# Antibody Fv variants against a Hungatella LexA repressor DNA-binding domain-containing protein

The target is a LexA repressor DNA-binding domain-containing protein from Hungatella.

Target sequence, possibly a single domain: MKERHKQIRDYIVQYTIAHGWPPSVREIGEGVGLESTSSVHLHLKQMADAGIIKMVPGQPRCITVPELVIEWKGDQENV

Starting Fv, with heavy chain (HC) and light chain (LC) each numbered sequentially: VH: EVTLKESGPALVKPTQTLTLTCTFSGFSLSNRARQLGWIRQPPGKALEWLANILWNDNKYYNPSLKNRLTISKDTSKNQVVLTMTNMDPVDTATYYCARVLNKTYDVWGQGTMVTVSS VL: DIQMTQSPSSLSASVGDRVTITCLASEDIVPLLAWYQQKPGKAPKLLIYAANLRHSGVPSRFSGSGSGTDYTLTISSLQPEDFATYYCQQYKTKGPTFGGGTKVEIK

Predicted complex (target, then binder):
């Protein structure tokens, strides 16, 4: 796996766990130090083609990492 | 406040079946996405996962112990029960129940020490 | 099964020291890694999840980092209450595995 793709994948995972929803393409670029959204889109397409992520093109925050399964849906009983 | 407490025998003879009960409060296993698990720790050694049970009664077992373990729940009593057959001295450990949060274990019971000896 | 190897197995440190503990996974765990603190006679407490996110109530001196197979827990300024054993846990798979532990002792 490309080092840049690992950085993007890890950022998506950590952002999604921290926020409860995936980052936008712009937020990914900011998070991994890519200034061009064109570069981010190219990387995301390559990663989707390789099965590293799943995404719905043109839909904001529709990028998921297959290994990340969140089972917390429901109530907030403590904290 | 979420709390869990393990109960069961402190001493078990080799070949006997161990039955441990986890009694919990502050949450319900009938709520979607709730899970409870059992982890053990031999004296001075690392933690070893045993089993998880989900709100929908799905169950997952450590493959190396799968044939010896049974997990069940009684949601009306807020209890989860672990049964482990054919106990051996190597199974001597502290046994913990813990609440699962996103595959991590965020609240633990105090643990119960189980010694297996003749 | 994903094997987790912690190092060192033990270390001695003084109050105020910076402490670093490492955890190596046998394969990429997509930073699905947790850290636990365990004091003698007590159950473990969750400190860090997703490699770098602090659990509620955990002091900011605890931080996590790493990616792929290599992960670290750092205590920036060791306090008396931090002398304990620390465990990592991967949670990429349905069956979690734990590291062997690192005992942090008073020098």
């Amino acid at each position: 796996m490309k080092e840049r793709h690992k950085q993007i994948r890890d950022y998506i995972v950590q952002y999604t766990i921290a926020h409860g929803w995936p980052p936008s393409v712009r937020e990914i670029g900011e998070g991994v130090g890519l200034e061009s959204t064109s570069s981010v889109h190219l990387h995301l397409k390559q990663m989707a083609d390789a099965g590293i992520i799943k995404m719905v093109p043109g839909q904001p925050r529709c990028i998921t990492v297959p290994e990340l399964v969140i089972e917390w849906k429901g109530d907030q009983e403590n904290v | 406040e979420v709390t869990l407490k393990e109960s069961g025998p402190a001493l078990v003879k080799p070949t006997q079946t161990l039955t441990l009960t986890c009694t919990f409060s502050g949450f319900s296993l009938s709520n979607r996405a709730r899970q409870l698990g059992w982890i053990r720790q031999p004296p001075g050694k690392a933690l070893e996962w045993l089993a998880n049970i989900l709100w929908n009664d799905n169950k997952y077992y450590n493959p190396s112990l799968k044939n010896r373990l049974t997990i069940s729940k009684d949601t009306s009593k807020n209890q989860v029960v672990l049964t482990m057959t054919n106990m051996d001295p190597v199974d001597t450990a502290t046994y913990y129940c813990a609440r699962v949060l996103n595959k991590t274990y965020d609240v633990w019971g105090q643990g119960t020490m189980v010694t297996v000896s003749s | 099964d994903i094997q987790m190897t912690q190092s060192p197995s033990s270390l001695s440190a003084s109050v105020g020291d910076r402490v670093t503990i490492t955890c190596l996974a046998s394969e990429d765990i997509v930073p699905l890694l947790a850290w636990y603190q365990q004091k003698p006679g007590k159950a473990p407490k969750l400190l860090i999840y997703a490699a770098n996110l602090r659990h509620s109530g955990v002091p900011s001196r605890f931080s996590g980092s790493g990616s792929g197979t290599d992960y670290t827990l750092t205590i920036s300024s060791l306090q008396p209450e931090d002398f304990a054993t620390y465990y990592c846990q991967q949670y990429k798979t349905k069956g979690p595995t734990f590291g062997g532990g690192t005992k942090v002792e008073i020098k």

All structures and outcomes below are computed predictions, plausible but unverified by measurement.

## 1. LC P31H

With LC P31H, predicted binding falls sharply. The CDR-L1 proline rests against target D10 and Q14, whereas the histidine variant has no reliable pose. A larger, polar ring may fit poorly against this helix. The starting design remains the incumbent, the best design so far.

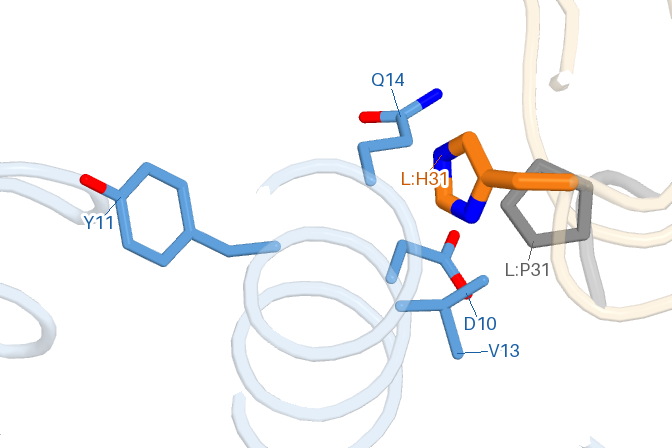
LC P31H is overlaid on the earlier pose, with the old side chain gray, the new one orange, and target D10, Y11, V13 and Q14 blue. Only one of the repeated predictions is pictured each time, with dashes for its possible hydrogen bonds; the text goes by what most predictions agree on, which may be fewer bonds.

## 2. LC N52F

If the binder receives LC N52F, it is expected to bind much less strongly. The CDR-L2 asparagine only grazes target Q14, yet with phenylalanine the complex cannot be placed with confidence. A bulky ring that cannot hydrogen-bond is probably a poor neighbor for this glutamine.

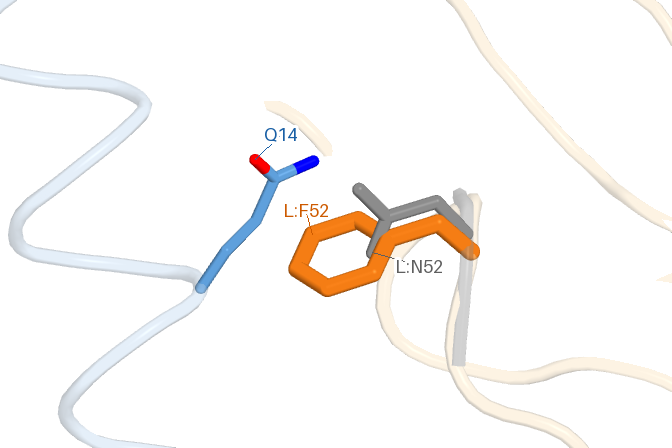
LC N52F is overlaid on the earlier pose beside target Q14.

## 3. LC L53S

The LC L53S variant looks, in prediction, like a far worse binder than the incumbent. The CDR-L2 leucine covers target I17 and A18, a hydrophobic patch on the helix. Serine gives no dependable pose and is likely too short and polar to cover it.

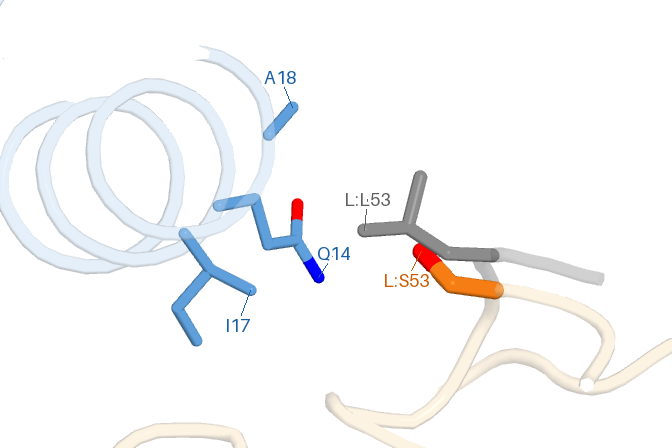
LC L53S is shown with target Q14, I17 and A18.

## 4. HC R34N

Here HC R34N is examined, and it diminishes modelled binding. The CDR-H1 arginine forms salt bridges with target D75 and E77 and lies against the latter. The variant's pose is uncertain, but asparagine lacks the charge for such pairing, which may explain the decline.

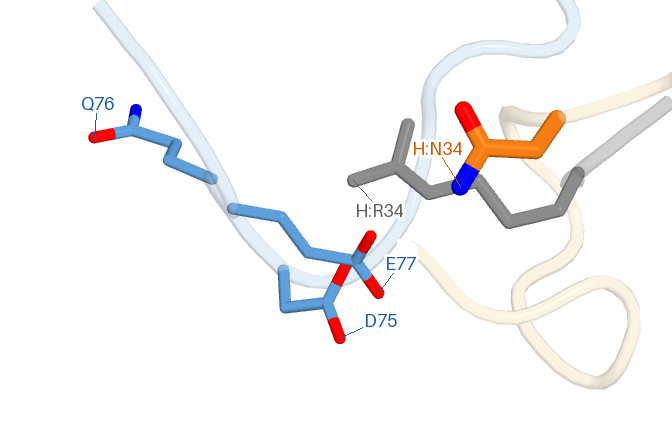
HC R34N is overlaid on the earlier pose near target D75, Q76 and E77.

## 5. LC A51S

Under LC A51S, computed affinity holds roughly steady. Alanine and serine both just brush target Q14 from CDR-L2, so the added hydroxyl appears to contribute little. The incumbent keeps alanine.

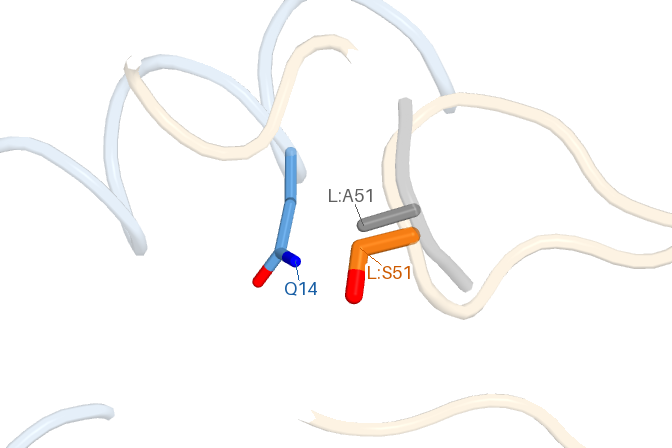
LC A51S is shown beside target Q14.

## 6. HC S28K and HC N102Y

The binder bearing HC S28K and HC N102Y is predicted to hold the target far less well than the incumbent. HC S28 in CDR-H1 has no persistent contact, while HC N102 in CDR-H3 hydrogen-bonds to the backbone of target E71. The variant has no trustworthy pose. Tyrosine may crowd the target loop, but the two changes cannot be separated.

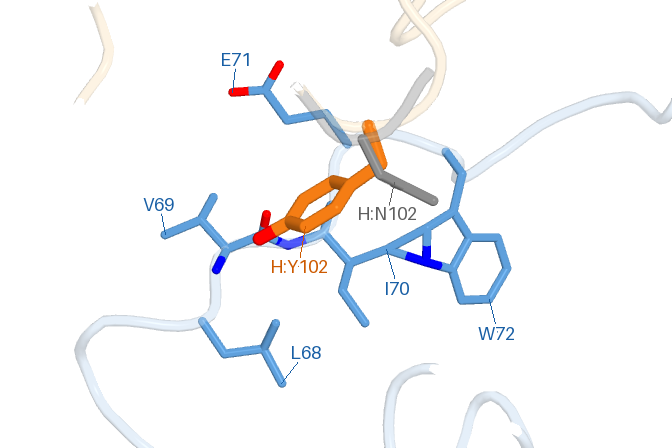
HC N102Y is overlaid on the earlier pose along target L68 to W72.

## 7. LC L53Y

With LC L53Y, predicted binding goes down. Leucine's packing against target I17 and A18 gives way to an uncertain pose. The penalty is smaller than with serine, suggesting that tyrosine retains useful nonpolar bulk but matches the patch less well than leucine.

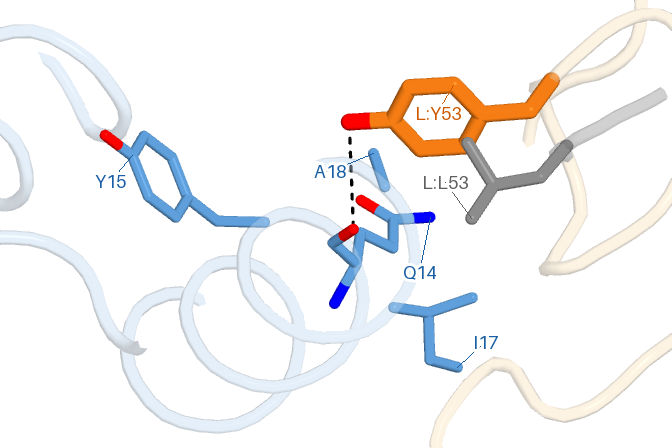
LC L53Y is shown with target Q14, Y15, I17 and A18.

## 8. LC L32M

If the binder is changed by LC L32M, it is expected to bind far more weakly. The CDR-L1 leucine lies against target E67, and methionine yields no well-defined complex. Both are hydrophobic, so leucine's branched, less flexible shape may be what matters.

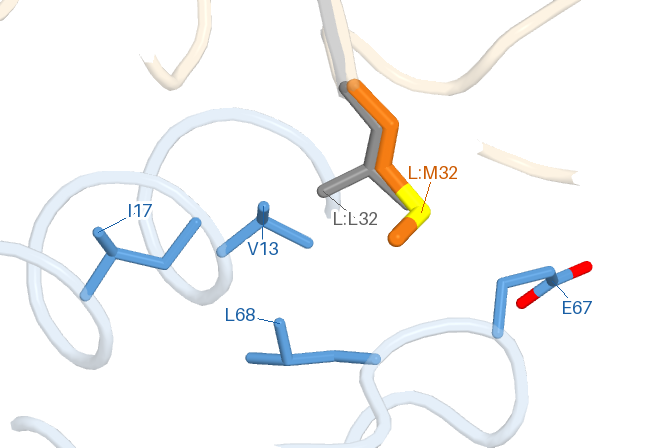
LC L32M is overlaid on the earlier pose near target V13, I17, E67 and L68.

## 9. HC Q35N

As modelled, the HC Q35N variant looks like neither a better nor a worse binder than the incumbent. Both amides hydrogen-bond to target E71 from CDR-H1, so shortening the side chain by one methylene seems tolerated. Glutamine is retained.

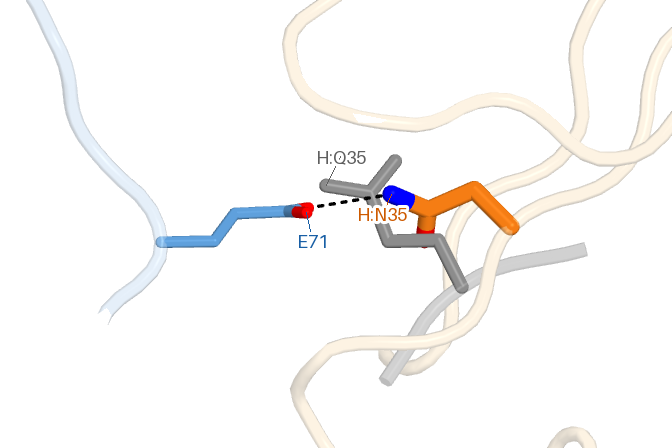
HC Q35N is shown beside target E71.

## 10. HC R34Y and HC N102Q

Here HC R34Y and HC N102Q are examined together, and predicted binding is greatly diminished. In the incumbent, the arginine pairs with target D75 and E77, and the asparagine bonds to the target E71 backbone. The variant cannot be positioned reliably. Tyrosine removes the charge and glutamine moves the amide outward, and either or both could be responsible.

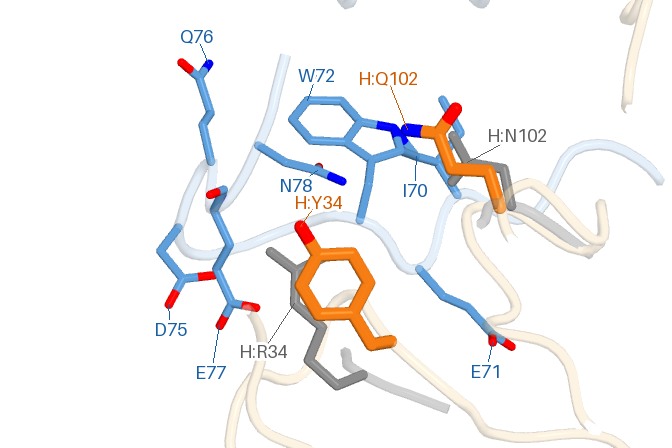
HC R34Y and HC N102Q are overlaid on the earlier pose near target I70 to W72 and D75 to N78.

## 11. LC P31V

Under LC P31V, computed affinity rises greatly, and this variant becomes the incumbent. Valine keeps proline's contacts with target D10 and Q14 and adds V13. A compact, branched hydrophobic group seems to fit this helix face better than proline or the larger histidine.

The pose also shifts. HC N102 loses its hydrogen bond to the target E71 backbone and LC L53 loses its contact with target I17, so neither interaction appears indispensable.

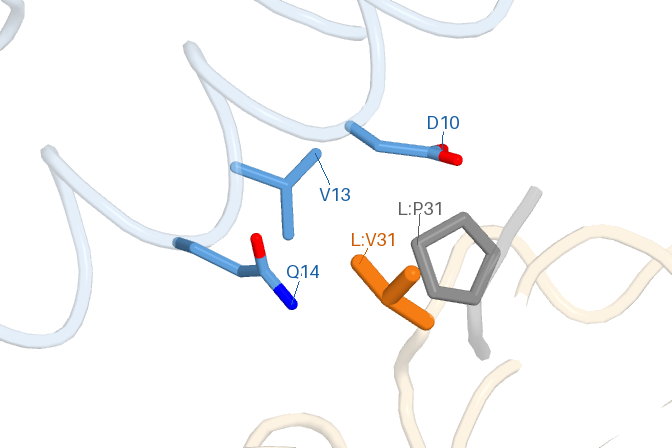
LC P31V is shown with target D10, V13 and Q14.

## 12. HC K103E and LC T93P

The binder bearing HC K103E and LC T93P is predicted to hold the target much less well than the incumbent. In CDR-H3, a lysine that skims target E67 becomes a glutamate close to target E71. In CDR-L3, proline meets target E67, where threonine has no lasting contact.

In the shifted pose, LC L53 regains target I17, but LC N52 loses a hydrogen bond to target Q14 and LC K92 leaves target E67. Repulsion between glutamates is a plausible cause, although proline's restricted backbone may also contribute.

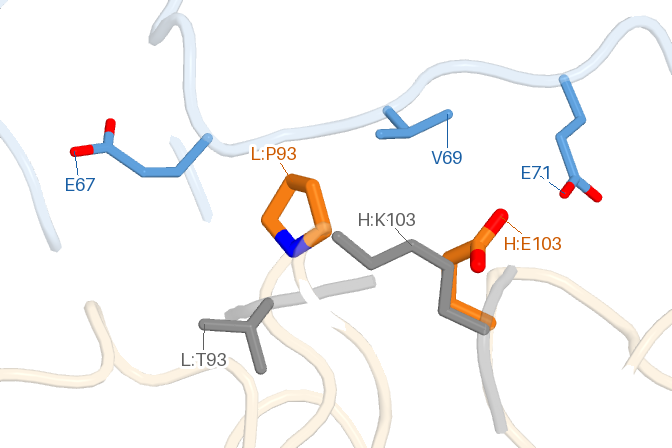
HC K103E and LC T93P are shown near target E67, V69 and E71, with the old binder overlaid on the new pose.

## 13. LC Y91F

With LC Y91F, predicted binding goes up, and the change is carried forward. The CDR-L3 tyrosine is in marginal contact with target I17, while phenylalanine has no consistent target contact. The benefit therefore seems indirect. Without the hydroxyl the pose shifts, bringing HC N102 against target I17 and letting HC K103 hydrogen-bond to the target E67 backbone.

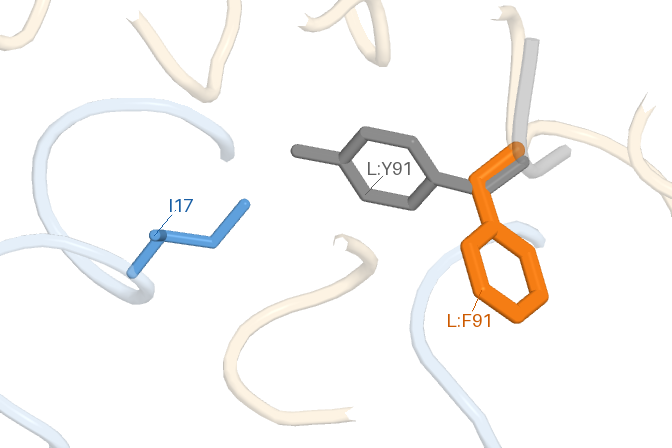
LC Y91F is shown beside target I17.

## 14. LC K92Q

If the incumbent receives LC K92Q, it is expected to bind much less strongly. Both residues lie against target E67 from CDR-L3, so the contacts do not explain the loss. One possibility is that a positive charge helps near this glutamate even without a salt bridge.

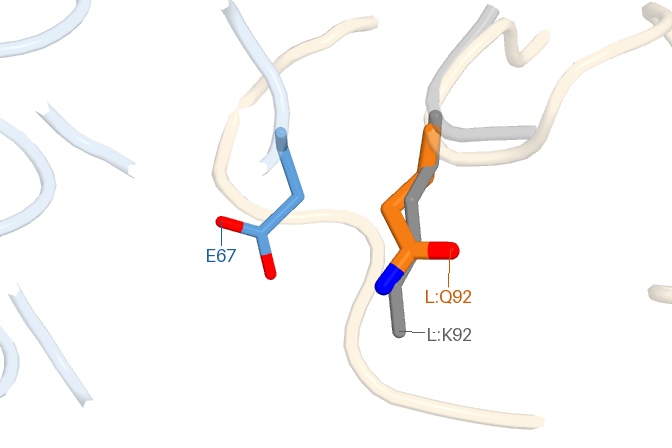
LC K92Q is shown beside target E67.

## 15. HC R32N and HC N58D

The variant with HC R32N and HC N58D looks, in prediction, like a better binder than the incumbent, and both changes are kept. HC position 32 in CDR-H1 has no stable target contact before or after. In CDR-H2, HC N58 only grazes target E71, whereas HC D58 rests against target K73. Opposite charges may favor that contact, but neither change is tested alone.

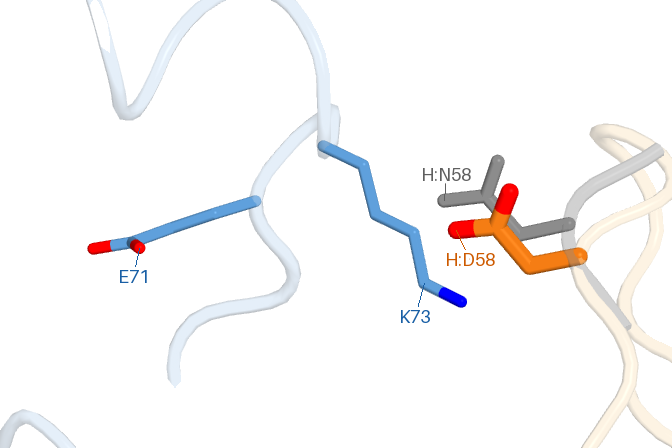
HC N58D is shown with target E71 and K73.

## 16. LC V30W

Here LC V30W is examined, and it strongly diminishes modelled binding. The CDR-L1 valine sits against target R9 and E67, while tryptophan keeps R9 and exchanges E67 for V65.

The pose moves, giving HC R34 a hydrogen bond to the target W72 backbone, HC R99 a salt bridge with target E77, and HC L101 a contact with target E71. However, HC W55 leaves target W72, and both HC K103 and LC K92 lose target E67. The large ring seems to displace the binder from contacts worth more than those it gains.

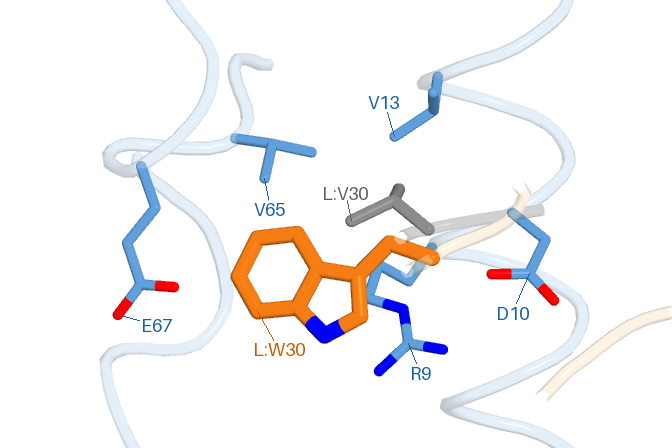
LC V30W is shown with target R9, D10, V13, V65 and E67.

## 17. LC L32R

Under LC L32R, computed affinity drops steeply. Leucine contacts target V13 in the incumbent, whereas arginine lies along target E67 and L68 and hydrogen-bonds to the E67 backbone. As the pose shifts, LC F91 gains target I17, but HC W55 loses target W72, and HC K103 and LC V30 both lose target E67. Together with the methionine result, this suggests that the site prefers leucine's shape to a longer, flexible side chain.

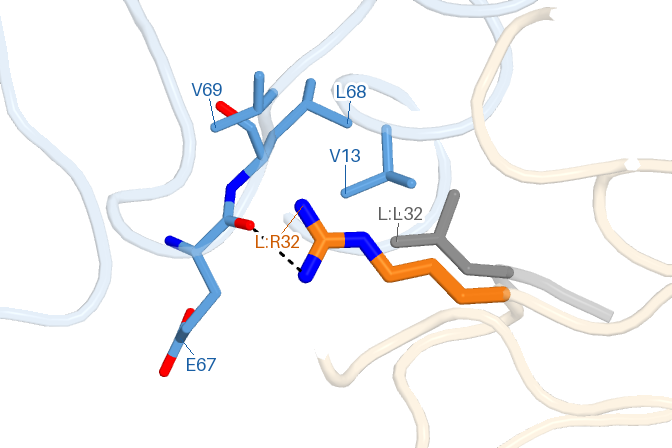
LC L32R is shown near target V13, E67, L68 and V69, with the old binder overlaid on the new pose.

## Best design and target preferences

The best design is variant 15, which carries LC P31V, LC Y91F, HC R32N and HC N58D. It has a confidently modelled interface and is predicted to bind far better than the starting Fv.

Final sequence: VH: EVTLKESGPALVKPTQTLTLTCTFSGFSLSNNARQLGWIRQPPGKALEWLANILWNDDKYYNPSLKNRLTISKDTSKNQVVLTMTNMDPVDTATYYCARVLNKTYDVWGQGTMVTVSS VL: DIQMTQSPSSLSASVGDRVTITCLASEDIVVLLAWYQQKPGKAPKLLIYAANLRHSGVPSRFSGSGSGTDYTLTISSLQPEDFATYYCQQFKTKGPTFGGGTKVEIK

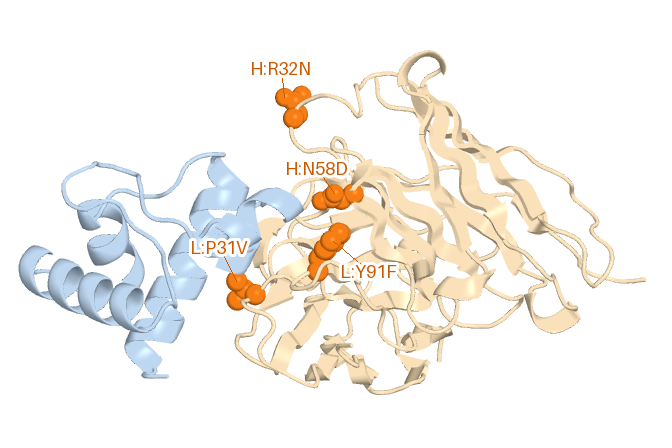
The final complex shows the target in pale blue and the binder in pale orange, with side chains that differ from the start as orange spheres.

The predictions favor branched aliphatic side chains against the target helix spanning R9 to A18: valine at LC 30 and 31, and leucine at LC 32 and 53. LC Y49, LC A50 and HC N102 gather around target I17. Polar contacts flank this packing, with LC D28 forming a salt bridge to target R9, and LC N52 and the LC A50 backbone hydrogen-bonding to target Q14.

Near target E67, they favor lysine at LC 92 and, on the weaker evidence of a paired change, at HC 103. Phenylalanine is preferred to tyrosine at LC 91, apparently through its effect on the pose. HC W55 and HC N56 cover target W72, and aspartate at HC 58 may suit target K73.

The predictions disfavor bulky rings at LC 30, 31 and 52, long flexible side chains at LC 32, serine or tyrosine at LC 53, and probably negative charge near target E71. Replacing HC R34 with asparagine is costly in the starting design, although its salt bridges are not among the final contacts. Conservative changes at LC 51 and HC 35 make little predicted difference.